Designing a nanobody against slow-type myosin binding protein C

This site on slow-type myosin binding protein C poses a mixed chemical problem: a small nonpolar patch lies among loops rich in charged groups, threonines and exposed backbone. A binder has to cover the patch while accommodating its polar surroundings.

The target sequence: GSSGSSGTSPPTLLTVDSVTDTTVTMRWRPPDHIGAAGLDGYVLEYCFEGTEDWIVANKDLIDKTKFTITGLPTDAKIFVRVKAVNAAGASEPKYYSQPILVKESGPSSG

The starting nanobody: QVQLQESGGGLVQPGGSLRLSCIASGRSFSDYDVGWFRQVPGKERTFVSGIRSDDDSTYYVNSVKGRFTISRDRAKNTVYLQMNSLKPEDTAVYYCAAWQRYSSRVYWGQGTQVTVSS

A model of the two together, with the target as the first chain:
Amino acid sequence: GSSGSSGTSPPTLLTVDSVTDTTVTMRWRPPDHIGAAGLDGYVLEYCFEGTEDWIVANKDLIDKTKFTITGLPTDAKIFVRVKAVNAAGASEPKYYSQPILVKESGPSSG
Amino acid sequence: QVQLQESGGGLVQPGGSLRLSCIASGRSFSDYDVGWFRQVPGKERTFVSGIRSDDDSTYYVNSVKGRFTISRDRAKNTVYLQMNSLKPEDTAVYYCAAWQRYSSRVYWGQGTQVTVSS
Repeated sequence: GSSGSSGTSPPTLLTVDSVTDTTVTMRWRPPDHIGAAGLDGYVLEYCFEGTEDWIVANKDLIDKTKFTITGLPTDAKIFVRVKAVNAAGASEPKYYSQPILVKESGPSSG
Repeated sequence: QVQLQESGGGLVQPGGSLRLSCIASGRSFSDYDVGWFRQVPGKERTFVSGIRSDDDSTYYVNSVKGRFTISRDRAKNTVYLQMNSLKPEDTAVYYCAAWQRYSSRVYWGQGTQVTVSS
């Protein structure tokens, strides 16, 4: 049987789309498995590097697979995670593997 | 517009204490998250501690937990950072910052020097 509770797996392929001096835009893909309760949307959270206090970035559930975190202090380093949400609750998180520096990219070589 | 001014930095021996203040003017920052960052010359600013606008929950990087305490006095429009058991590695310019979630505006102070030296 379906022992998986709410049944929805974490989102996948969480990546950084862009960074400015005060924003970070993340992109991901939907869960590989969506259980019987479906998929209502996503919650994106961040924490400052060195802390374990996760802050919800979105006001309303995210209905796309891309979101811009705003109002970030410049030069902060943050960790980011995303969860899939349905009526039964939130999935396990998908974590971005590295801290993200909140600083507009300089020009790249090339 | 919010303007922030830090004070309370100085020279102190290892094991000593300092109390930093961040005073906002122009308007209240009661609706702002406030945090302290520090910067060593030639390096990026790094987060130290923060206090949330909605419930005054406090956050600290692990290297300062148990030694530093952030607090907010809403009546004085001021945020404090009490720094105890200071170490040479705490030497930096300390900046306060104020920001609101769901807004693109971030305000910074000018910085106050903290030097921990034997």

Structures and outcomes here are all computed, so each verdict reflects a predicted interface, not a measured affinity. Residues are numbered sequentially along each chain, not by an antibody scheme. Each design is made from, and compared with, the best so far, called the baseline.

1. What does Y102I, in the binder's CDR3 loop, do? Predicted affinity is far lower, and the baseline stays. Y102 rests against target N58 and K59, whereas the variant cannot be placed reliably. A flat ring probably suits the lysine's long side chain better than a short, branched group does.

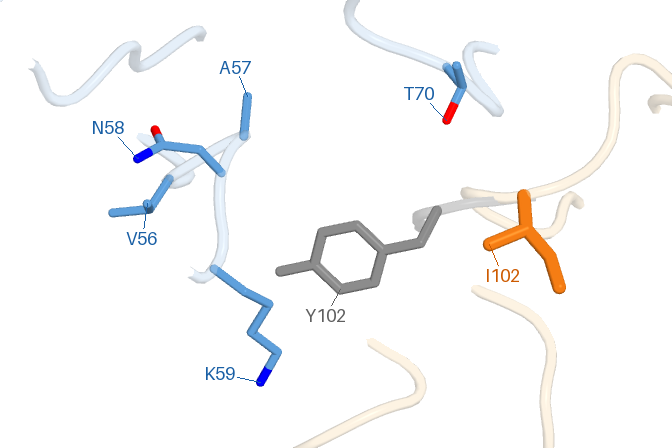
Y102I near target V56, A57, N58, K59 and T70, with the old side chain gray, the new one orange and target residues blue. Dashes in these pictures mark polar contacts in a single prediction; some don't hold up in repeat predictions, and the text doesn't count them.

2. How does S103H, also in CDR3, fare? The predicted effect is negative, so serine stays. The backbone of S103 hydrogen-bonds to that of target G71. No dependable pose emerges with histidine, whose ring may be awkward where the chains approach so closely.

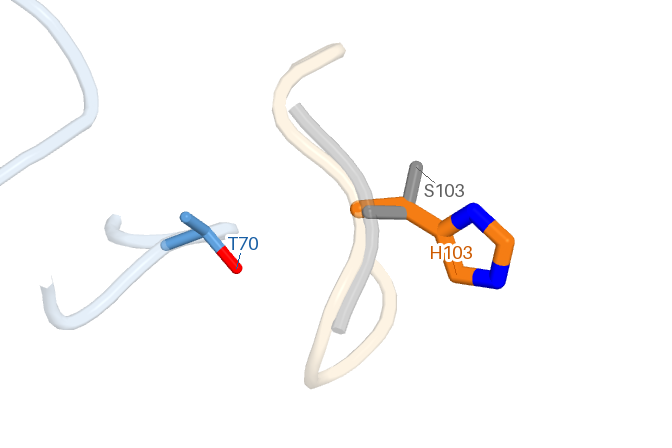
S103H beside target T70.

3. What happens when CDR3 takes R101I and Y102E together? Predicted affinity is much lower, and neither is kept. R101 lies against target I55, and Y102 against target N58 and K59; the variant's placement is uncertain. Lost packing or a more negative loop could be responsible, and the changes cannot be judged separately.

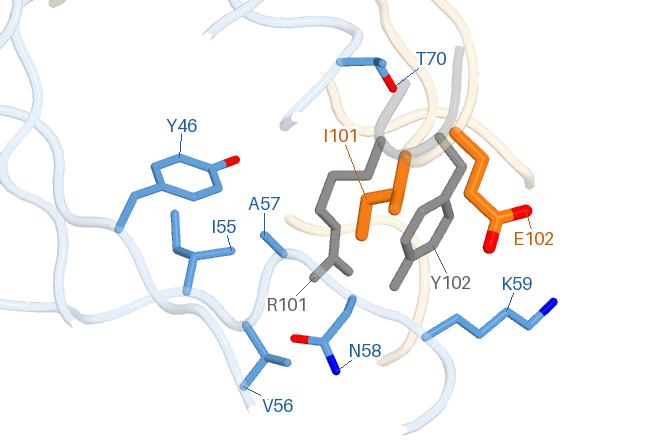
R101I and Y102E with target Y46, I55 through K59, and T70.

4. What comes of Y59W in CDR2? The predicted effect is strongly negative, leaving the baseline unchanged. Y59 contacts target D53, while the tryptophan variant has no trustworthy pose. The larger ring system may simply not fit.

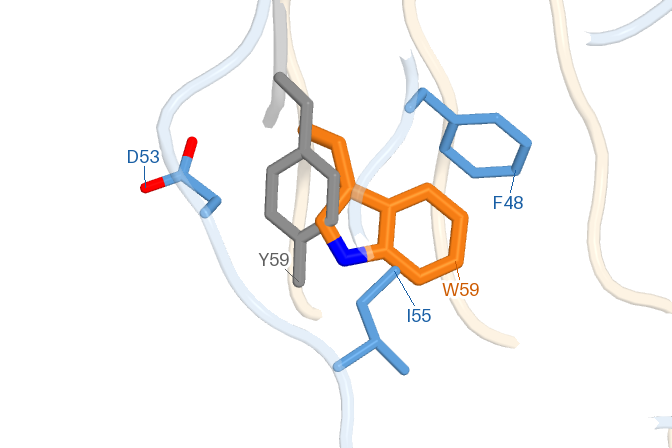
Y59W near target F48, D53 and I55.

5. How does S104N in CDR3 compare? Predicted affinity is higher, and this design becomes the baseline. Serine only grazes target T22 and G71, but asparagine hydrogen-bonds to T22 and the backbone of G71. The longer reach of its amide plausibly outweighs a lost contact between binder V106 and target P73.

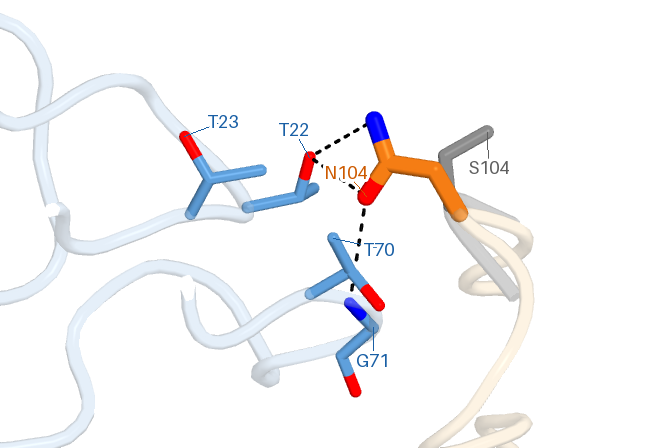
S104N with target T22, T23, T70 and G71.

6. What is the effect of R101K in CDR3? Predicted affinity is far lower, so arginine remains. R101 lies against target I55 and hydrogen-bonds through its own backbone to target T70, whereas lysine merely brushes T70. Binder N104 also loses its hydrogen bonds, and binder V106 trades contact with target T22 for P73. Positive charge alone seems insufficient to position this loop.

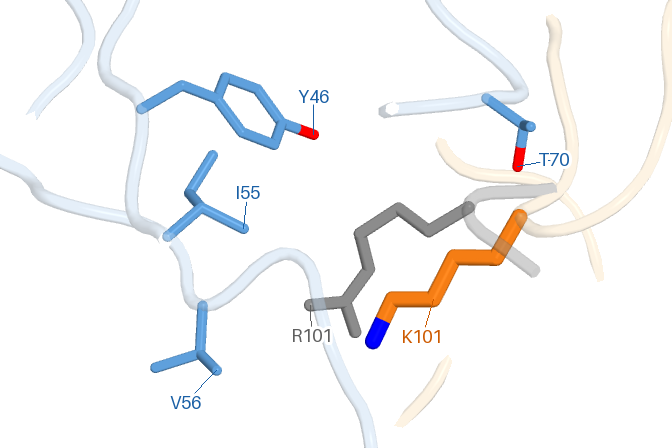
R101K near target Y46, I55, V56 and T70.

7. Where does N104F leave the design? The predicted effect is large and negative, and asparagine is retained. Phenylalanine cannot supply the side-chain hydrogen bonds to target T22 and G71, and no reliable pose is found. Its bulk may also crowd this polar spot.

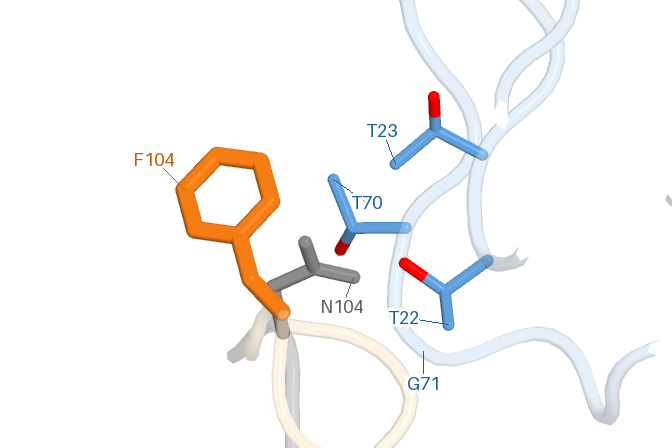
N104F with target T22, T23, T70 and G71.

8. What about Y59R in CDR2 with Y102R in CDR3? Together they give much lower predicted affinity, and both are dropped. In the baseline, Y59 covers target F48, D53 and I55, while Y102 meets target K59. The variant cannot be confidently positioned. Losing either ring might matter, as might putting arginine near the target's lysine.

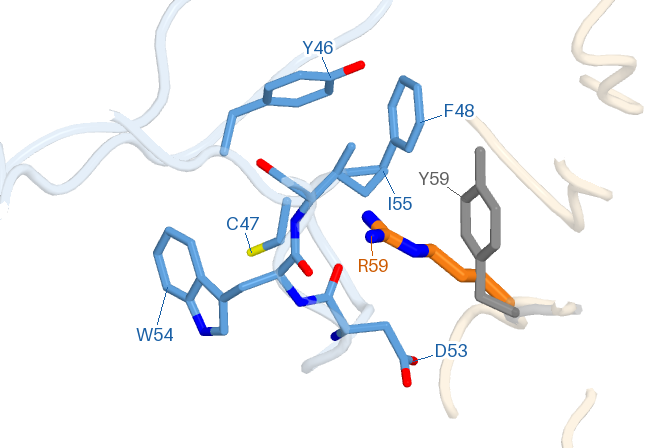
Y59R laid onto the earlier design's pose, with target residues including F48, D53 and I55.

9. How does R52K in CDR2 turn out? The predicted effect is positive, and K52 joins the baseline. Arginine skims target D53, W54 and I55, and lysine skims just W54 and I55. These faint contacts do not explain the gain.

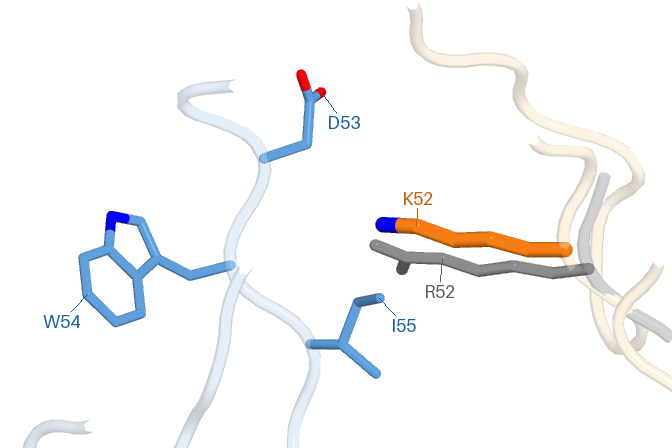
R52K beside target D53, W54 and I55.

10. What follows from Y59I in CDR2 plus V106N in CDR3? Predicted affinity is higher, and both carry forward. I59 keeps contact with target D53 and I55, exchanging F48 for T51. Where V106 leans on target T22 and G71, N106 sits against target P73 and hydrogen-bonds to the backbone of L72 and T74 and to the T74 side chain. Binder N62 gains a hydrogen bond to target G50, while binder R101 loses its packing against target I55 and binder N104 its bond to target G71. The new polar network may drive the gain, but this design isolates neither change.

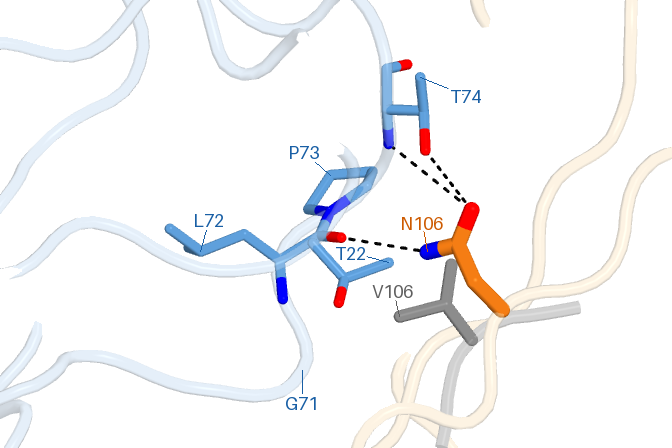
V106N with target T22, G71, L72, P73 and T74.

11. How do S57R in CDR2 and S103K in CDR3 perform together? Predicted affinity is essentially unchanged, so the baseline stands. S57 has no lasting target contact, whereas R57 hydrogen-bonds to the backbone of target W54. K103 preserves the backbone pairing with target G71. The added bond brings no evident net benefit.

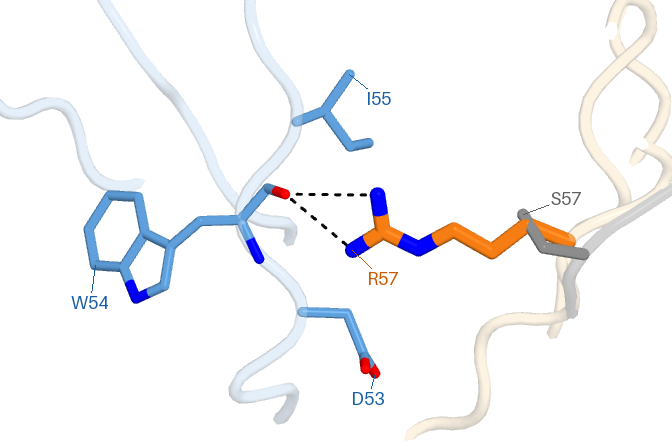
S57R near target D53, W54 and I55.

12. What results from Y102W with S103A in CDR3? The predicted effect is negative, and neither is adopted. Tryptophan spreads beyond target K59 onto A57 and N58, but the hydrogen bond from the position 102 backbone to target T70 disappears. A103 loses the backbone pairing with target G71, scarcely touching it. Broader packing apparently fails to replace those bonds, though either change could be responsible.

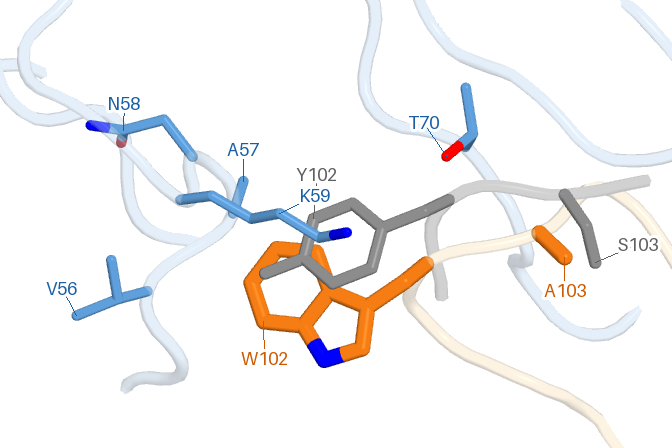
Y102W and S103A with target V56 through K59 and T70.

13. What does W99F do in CDR3? Predicted affinity is lower, so tryptophan stays. W99 spans target F48 and P73, while phenylalanine reaches only P73. The smaller ring seems unable to bridge the nonpolar patch.

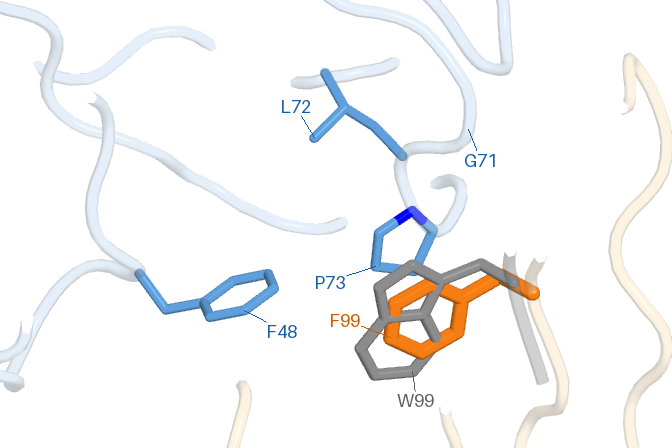
W99F near target F48, G71, L72 and P73.

14. How does S103K behave alone? Its predicted effect is negative, and the baseline holds. Both serine and lysine make the backbone bond to target G71, so the contacts leave the loss unexplained. The result suggests that S57R offsets a cost of S103K in design 11.

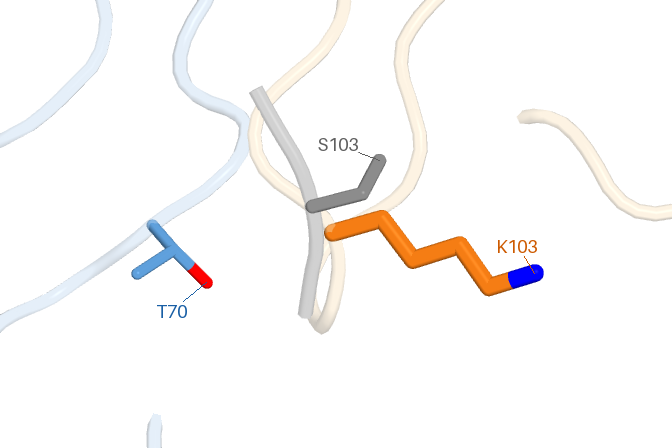
S103K beside target T70.

15. What happens with N106M in CDR3? Predicted affinity is far lower, and asparagine is kept. Methionine still rests on target P73 but loses the hydrogen bonds to target L72 and T74. This points to the amide's polar bonding as the main value of N106.

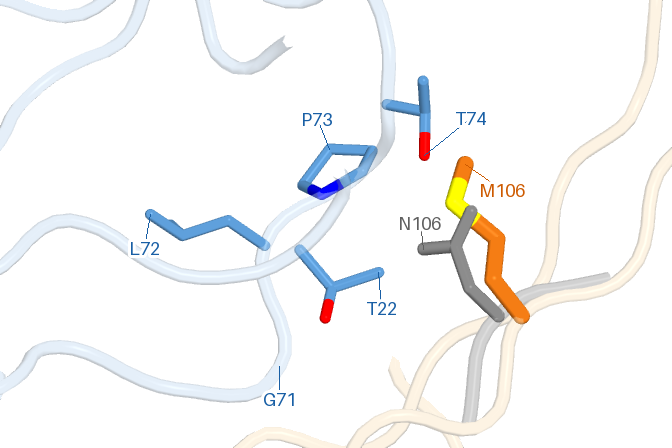
N106M with target T22, G71, L72, P73 and T74.

16. How does N104D in CDR3 fare? The predicted effect is negative, so N104 remains. In this baseline, N104 makes only glancing contact with target T22, as does aspartate. The contacts offer no explanation, though an unpaired charge at the interface may be costly.

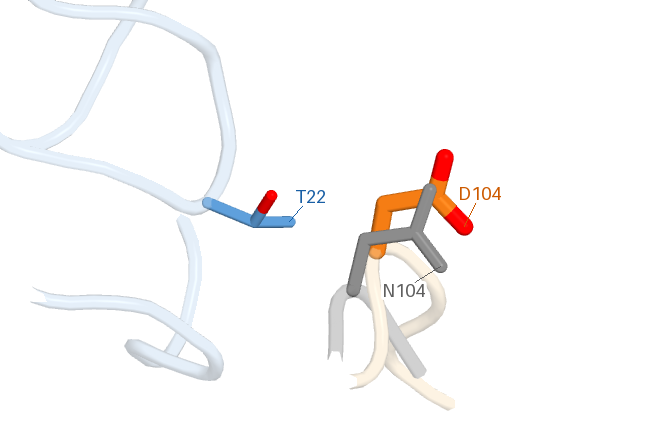
N104D beside target T22.

The best overall is design 10, which carries R52K, Y59I, S104N and V106N. Its predicted affinity is far higher than the starting nanobody's, and its interface is modelled with confidence.

Its sequence: QVQLQESGGGLVQPGGSLRLSCIASGRSFSDYDVGWFRQVPGKERTFVSGIKSDDDSTIYVNSVKGRFTISRDRAKNTVYLQMNSLKPEDTAVYYCAAWQRYSNRNYWGQGTQVTVSS

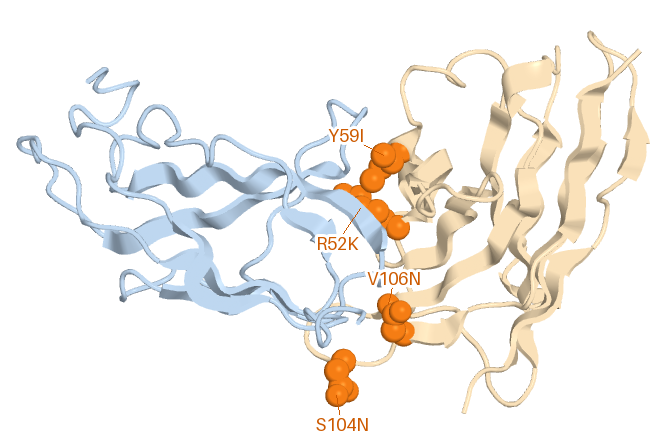
The whole final complex, with the target pale blue, the binder pale orange and side chains that differ from the start as orange spheres.

The predictions favor a binder that covers target F48 and P73 with tryptophan at 99 and bonds to the neighboring target L72 and T74 with asparagine at 106. Between these, CDR3 does best with arginine at 101, which in the final model bonds to the backbone of target V56; tyrosine at 102, against target K59; a small serine at 103, paired with target G71; and a neutral amide at 104. In CDR2, lysine is favored at 52, and isoleucine is accommodated at 59, at least alongside N106.

The binder's framework completes the modelled interface, although no design tests it. F37, F47 and W108 supply aromatic packing, V61 and N62 meet target G50, and E44 and R45 form salt bridges with target K77 and D75, respectively. The predictions argue against tryptophan at 59, a smaller ring at 99, lysine at 101, isoleucine at 102, larger side chains at 103, an aromatic or acidic group at 104, and a nonpolar replacement for the amide at 106.